# Reading a Nanobody Interface, One Change at a Time

An aspartate in a target loop gives this site its character: two side chains from the binder's first loop reach for it at once, one through a hydrogen bond and one through opposite charge. The target is an isochorismatase family protein from unclassified *Acinetobacter*, and the binder is a nanobody. Every structure and every binding effect here comes from computation, not from the bench.

Target sequence: MSAPQNKQALIVLDMQNGLFHAPQPPFEAHQLLQNINQLIDYAHLKQIPVFAIRHVGSDHTPLASTSPLTQFIAELNIDHDLDQVLEKTRPNCFFQTNLEQRLKSLNIQELIVCGLKTEFCIDSTCRAAKDLRCN

Starting binder: QVQLVESGGGLVQPGRSLRLSCAASGYDKSFRVAAWYRQAPGKQRELVASILKNGGSGYADSVKGRFTISRDNGKNTVYLQMNSLKPEDTAVYYCNVLYTDYWGQGTQVTVSS

Numbering simply runs along each chain, not by an antibody scheme.

## The site and the starting binder

That aspartate is the target's D81, met by the binder's Y27 and K29. Nearby, the binder's R32 pairs with the target's D79 and also touches H44 and N77. CDR2 covers the target's helix: S50 hydrogen-bonds to the backbone of L45, and L52 packs against D41 and L45. From CDR3, Y99 rests on Q47 and L82. This design is the first "current lead"; each mutant below starts from whichever lead is current.

## Around H44, Q47 and D79

The first mutant carries L52H and Y99R. L52 packs on the target's D41 and L45; Y99 packs on Q47 and L82 and hydrogen-bonds to the backbone of I48. True or false: these changes cost the binder some of its binding to the target.

Prediction: True, binding is plainly lost, and the lead stays. The model finds no reliable placement, so no new contacts can be read. Histidine is more polar than leucine, which probably suits L45 less well.

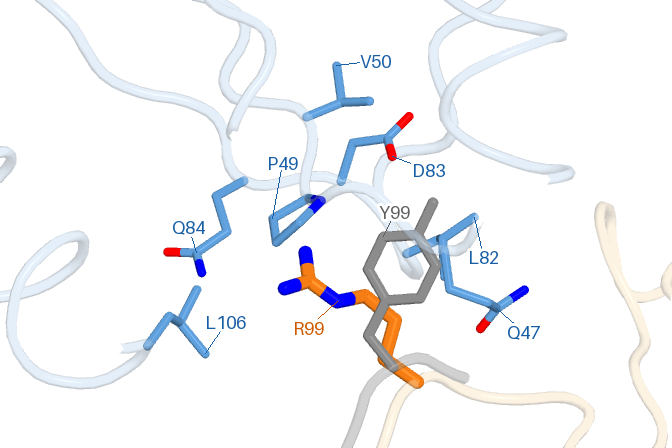
Close-up of Y99R laid onto the earlier design's pose, near the target's Q47, P49 and L82; the old side chain is gray, the new one orange and the target's residues blue. Only one of the repeated predictions is pictured each time, with dashes for its possible hydrogen bonds; the text follows the consensus of the predictions, so the two can differ.

Next come R32K and T100L. R32 has its salt bridge with the target's D79, a hydrogen bond to the backbone of N77, and packing on H44, N77 and D79; T100 has no steady contact. Does this pair of changes make the binder stickier to the target?

Prediction: Yes, plainly stickier, and this mutant becomes the current lead. K32 packs on H44, N77, D79 and L82 and hydrogen-bonds to N77, while L100 still finds no steady partner. Lysine keeps the positive charge near D79, which likely helps it fit, but the two changes are not separated.

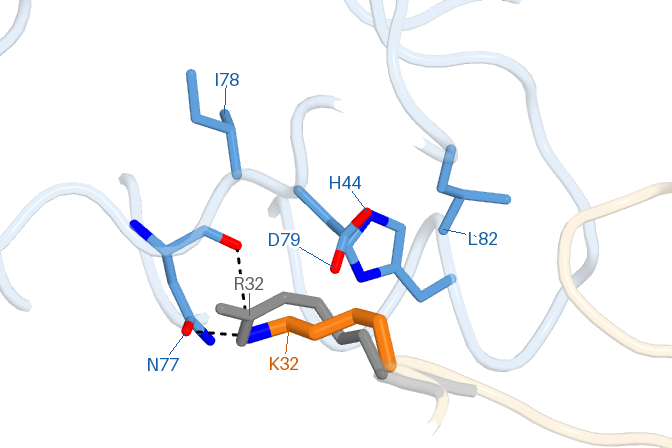
Close-up of R32K beside the target's H44, N77, D79 and L82.

Now K32N, V33R, L52N and L98F go in together. In the current lead, K32 has the contacts just described, V33 packs on the target's H44 and L82, L52 on D41 and L45, and L98 on D81 and L82. True or false: the four changes make the binder a weaker binder.

Prediction: True, much weaker; the lead stays. The modelled complex is too uncertain to show new contacts. Asparagine removes the positive charge near D79, one plausible reason among four changes.

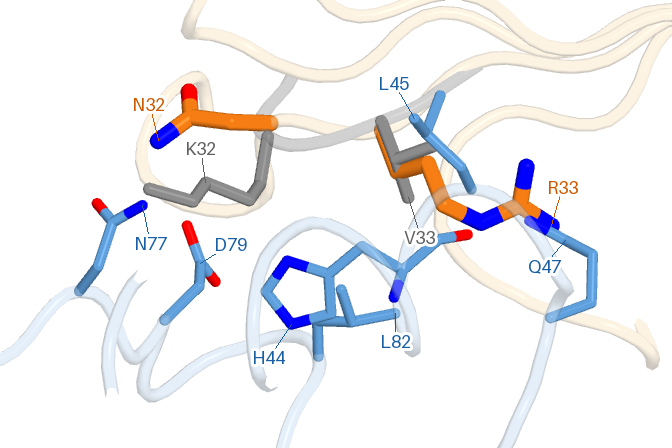
Close-up of V33R and K32N laid onto the earlier design's pose, near the target's H44, N77, D79 and L82.

## Around L45, D81 and L82

Consider A35S with S50K. A35 only grazes the target's Q47, while S50 packs on L45 and hydrogen-bonds to its backbone. If we swap in this mutant, does the binder hold onto the target any differently?

Prediction: Yes, it loses a great deal of its hold, and the lead stays. No trustworthy arrangement emerges. Lysine is much bulkier than serine, so it may not fit so close to L45.

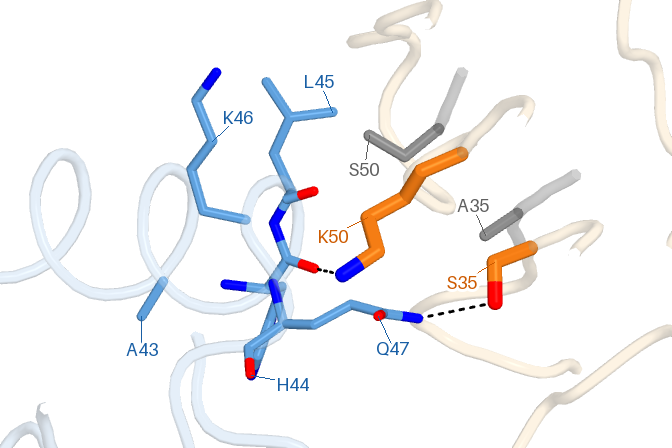
Close-up of S50K and A35S near the target's L45, K46 and Q47.

The next mutant combines K29R, I51Y, L52P and Y99F. K29 forms a salt bridge with the target's D81, I51 only brushes L45, L52 packs on D41 and L45, and Y99 packs on Q47, P49 and L82. True or false: this costs the binder some of its binding.

Prediction: True, and the loss is large; the lead stays. The new contacts cannot be resolved. K29R keeps its positive charge, so lost charge is an unlikely explanation; which change does the damage remains open.

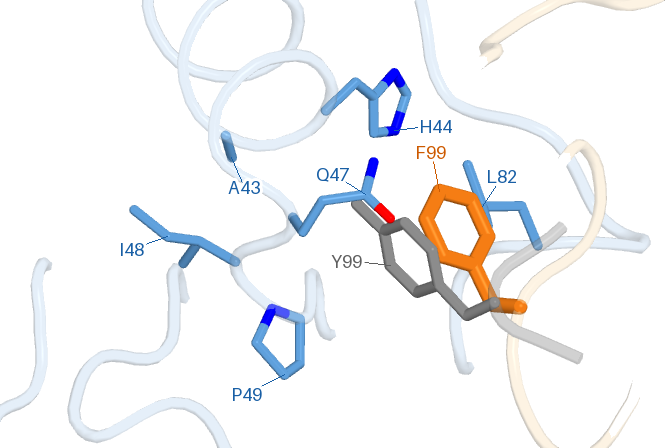
Close-up of Y99F laid onto the earlier design's pose, near the target's Q47, P49 and L82.

V33I and L98R come next. V33 packs on the target's H44 and L82; L98 packs on D81 and L82. Does the mutant stick better to the target?

Prediction: No, it is far less sticky, and the lead stays. Again the model commits to no clear pose. Isoleucine is only slightly larger than valine, but the space beside H44 may be tight; L98R could equally be responsible.

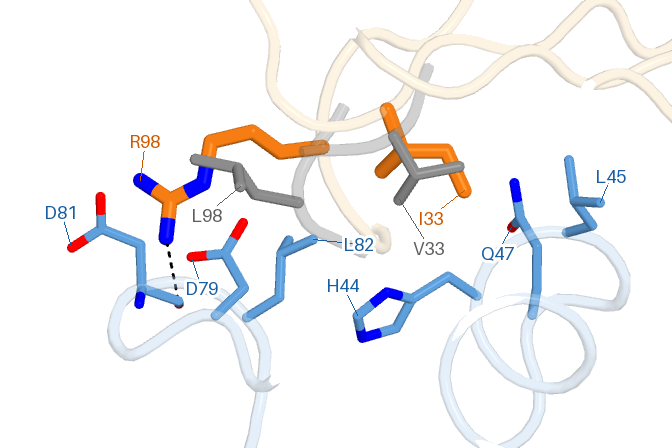
Close-up of V33I and L98R near the target's H44, D81 and L82.

Y27R is now paired with Y99F. Y27 packs on and hydrogen-bonds to the target's D81; Y99 still rests on Q47, P49 and L82. True or false: the mutant is a weaker binder.

Prediction: True, much weaker, so the lead stays. The pose is unreliable. Arginine's charge should suit D81, so simple charge matching does not explain this result.

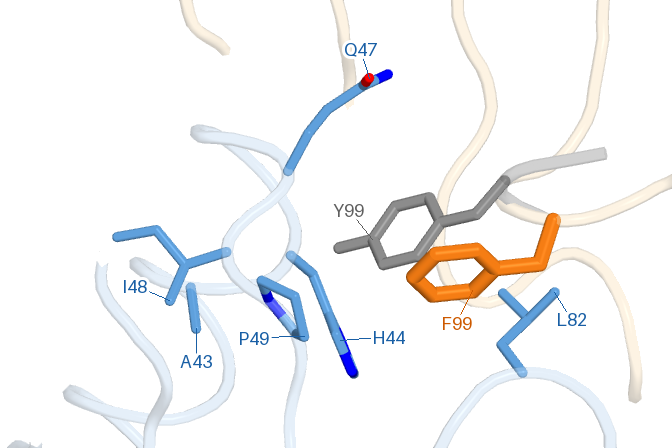
Close-up of Y99F near the target's Q47, P49 and L82.

Four changes follow: A35P, S50R, L52Y and S57G. A35 skims the target's Q47 and S57 skims L45; S50 hydrogen-bonds to the backbone of L45, and L52 packs on L45 and D41. Does the binder hold on any differently?

Prediction: Yes, it loses most of its hold, and the lead stays. No dependable contacts appear. Added bulk at positions 50 and 52 may crowd L45, though the four changes cannot be told apart.

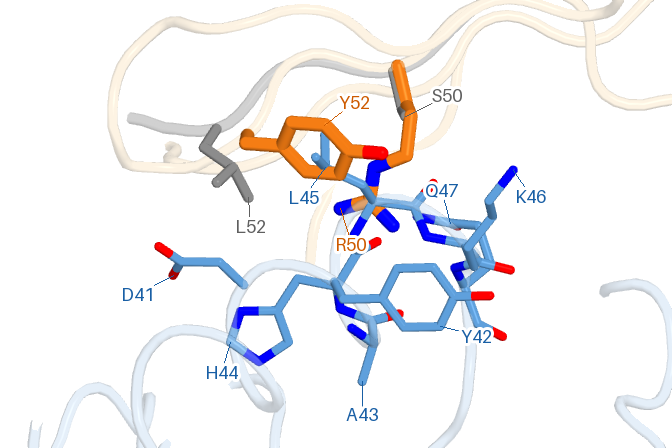
Close-up of L52Y and S50R laid onto the earlier design's pose, near the target's D41, L45 and K46.

## Around H44 and Q47, from CDR1 to CDR3

Now S57T and Y99W. S57 makes only a glancing contact with the target's L45, and Y99 packs on Q47, P49 and L82. True or false: these changes cost the binder some of its binding.

Prediction: False; it plainly gains binding and becomes the current lead. W99 packs on H44, L45 and Q47 and hydrogen-bonds to the backbone of H44, while T57 still just grazes L45. Tryptophan's larger aromatic surface likely helps, but S57T is not ruled out.

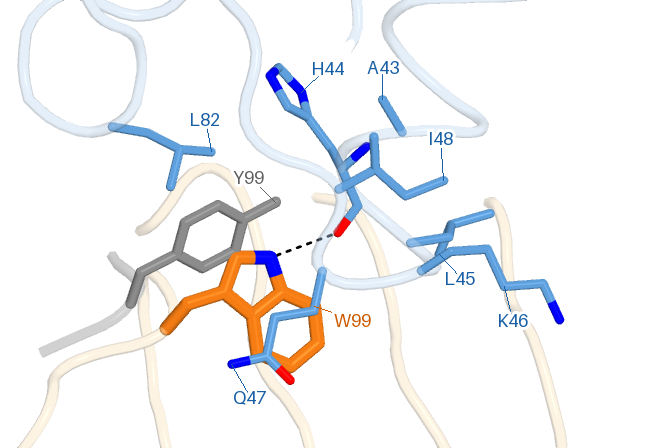
Close-up of Y99W near the target's H44, L45 and Q47.

The next mutant carries S30V, K32R, G58Y and L98G. S30 has no steady contact; K32 packs on the target's H44, D79 and L82 and hydrogen-bonds to the backbone of N77; G58 skims L45; L98 packs on L82. Does it become stickier?

Prediction: Yes, plainly stickier, and it becomes the current lead. R32 forms a salt bridge with D41, hydrogen-bonds to H44 and packs on H44, D79 and L82. Y58 packs on L45 and K46, G98 only grazes Q47 and L82, and V30 stays without a steady contact. The new charge pairing and aromatic surface plausibly contribute, with credit shared across the set.

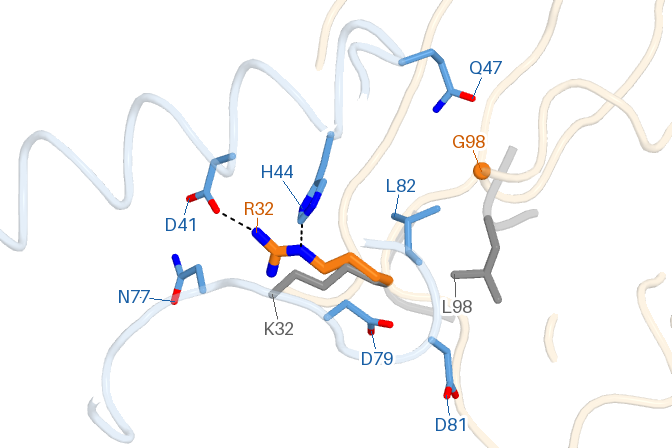
Close-up of K32R and L98G near the target's D41, H44, D79 and L82.

Try Y58D with G98Y. Y58 packs on the target's L45 and K46; G98 barely meets Q47 and L82. True or false: the mutant is a weaker binder.

Prediction: True, much weaker; the lead stays. D58 gains a salt bridge with K46 and Y98 packs on Q47, yet R32 loses its salt bridge with D41 and its hydrogen bond to H44. Those losses may outweigh the gains.

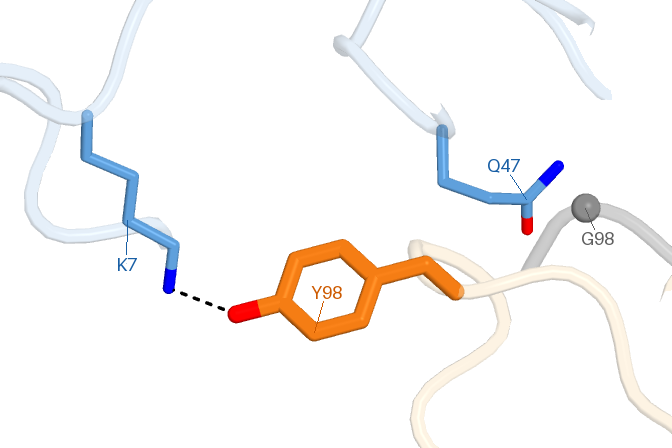
Close-up of G98Y, with the old binder laid onto the new pose, near the target's K7 and Q47.

V33F and W99Y come as a pair. V33 packs on the target's H44, and W99, repositioned in the current lead, only grazes D81 and L82. Does the binder hold on any differently?

Prediction: Yes, it loses much of its hold, and the lead stays. F33 packs on H44, L45, Q47 and L82, and Y99 hydrogen-bonds to D81. L100 loses its packing on Q47, but the contacts as a whole do not explain so large a drop.

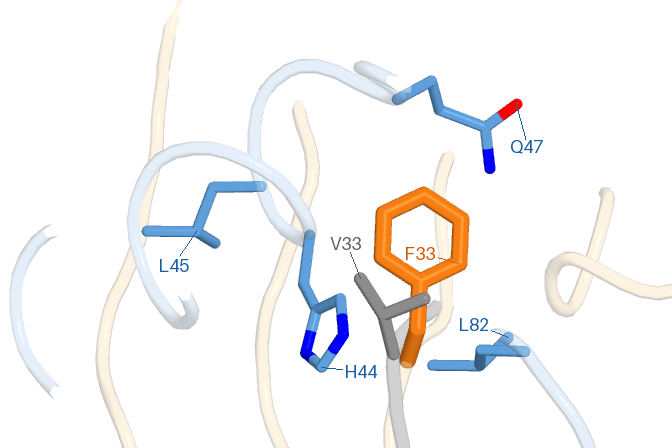
Close-up of V33F near the target's H44, L45, Q47 and L82.

## Around K46 and the end of CDR2

Here are S50I and Y58E. S50 hydrogen-bonds to the backbone of the target's L45, and Y58 packs on L45 and K46. True or false: the pair costs the binder some of its binding.

Prediction: True, a large loss; the lead stays. The model settles on no clear pose. Isoleucine cannot make serine's side-chain hydrogen bond, a likely part of the problem.

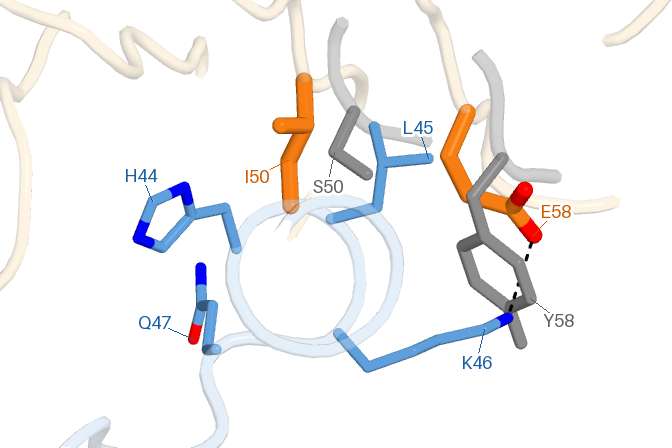
Close-up of S50I and Y58E near the target's L45 and K46.

Y58K now joins G98E. Y58 packs on the target's L45 and K46, and G98 grazes Q47 and L82. Is this mutant stickier?

Prediction: No, far less sticky, and the lead stays. The binder shifts to a different pose, where K58 hydrogen-bonds to the backbone of K46 and Q47 and E98 packs on L82. Losing the aromatic ring at position 58 probably hurts.

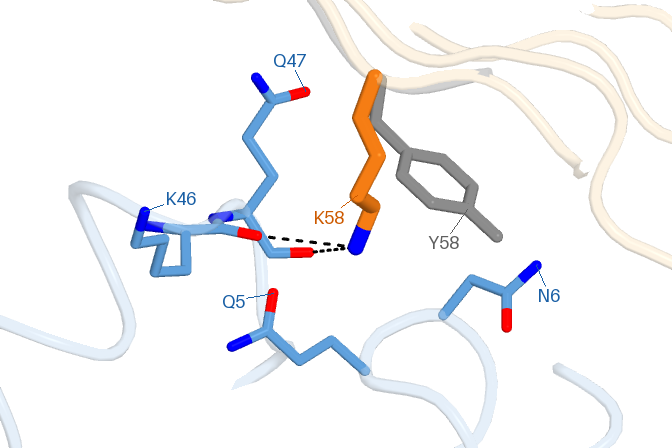
Close-up of Y58K, with the old binder laid onto the new pose, near the target's K46 and Q47.

Y27F and Y58F each remove a hydroxyl group. Y27 hydrogen-bonds to the target's D81; Y58 packs on L45 and K46. True or false: the mutant is a weaker binder.

Prediction: True, plainly weaker, and the lead stays. F58 keeps its packing, but F27 has no steady contact and L100 no longer packs on Q47. The missing hydrogen bond to D81 is a likely cause.

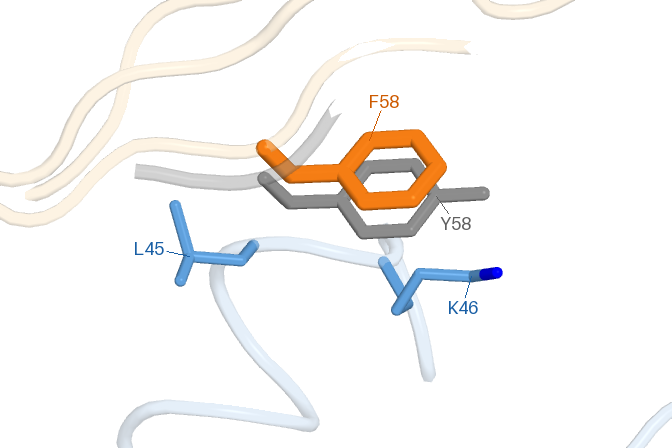
Close-up of Y58F near the target's L45 and K46.

## Around D41, D79 and D81

K29G and R32S are next. K29 forms a salt bridge with the target's D81; R32 forms one with D41, hydrogen-bonds to H44 and packs on H44, D79 and L82. Does the binder hold on any differently?

Prediction: Yes, it plainly loses hold, and the lead stays. G29 touches nothing steadily, and S32 keeps only D79, with a hydrogen bond and packing. Two positive charges are gone from an acidic area, which likely matters.

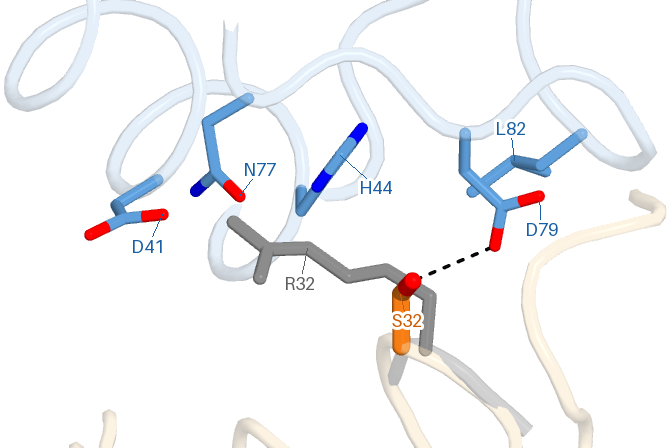
Close-up of R32S near the target's D41, H44, D79 and L82.

In another mutant, R32A is paired with S50H. R32 makes the contacts just listed, and S50 hydrogen-bonds to the backbone of the target's L45. True or false: this costs the binder some of its binding.

Prediction: True, with a large loss; the lead stays. No reliable pose appears. Alanine cannot replace arginine's charge, although S50H may also contribute.

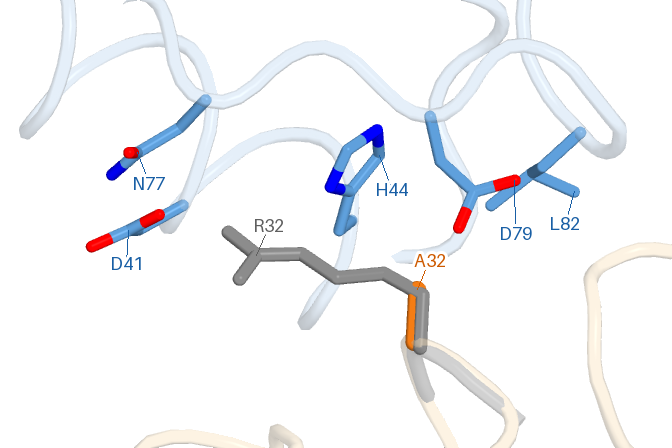
Close-up of R32A laid onto the earlier design's pose, near the target's D41, H44 and D79.

The overall best is therefore the mutant that introduced S30V, K32R, G58Y and L98G, which also carries T100L, S57T and Y99W from earlier leads. It is predicted to bind far better than the starting design.

Final binder: QVQLVESGGGLVQPGRSLRLSCAASGYDKVFRVAAWYRQAPGKQRELVASILKNGGTYYADSVKGRFTISRDNGKNTVYLQMNSLKPEDTAVYYCNVGWLDYWGQGTQVTVSS

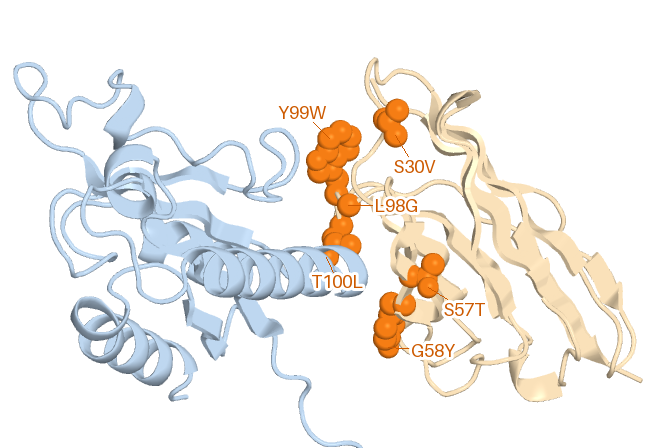
The whole final complex, with the target pale blue, the binder pale orange, and the side chains that differ from the start shown as orange spheres.

## What this target wants from a binder

The predictions favor positive charge facing the target's acidic patch. At position 32, lysine and arginine both appear in leads, while asparagine, serine and alanine appear only in mutants predicted to be weaker. K29 and Y27 look worth keeping for D81, though neither is tested alone.

Against the helix, the predictions favor a small serine at 50, with its hydrogen bond to the L45 backbone; lysine, arginine, isoleucine and histidine all accompany predicted losses. They also favor leucine at 52 and valine at 33, where every replacement tried comes with a predicted loss, though always alongside other changes. At 58, an aromatic ring over L45 and K46 looks useful, and charged replacements are best avoided, even acids that could pair with K46.

In CDR3, the predicted gains come with tryptophan at 99 and glycine at 98, but always alongside other changes, and W99 makes only light contact in the final model. Treat those two as promising, not proven. The broader caution is that an added contact, even a salt bridge, does not guarantee a better predicted binder, since other contacts may be lost along the way.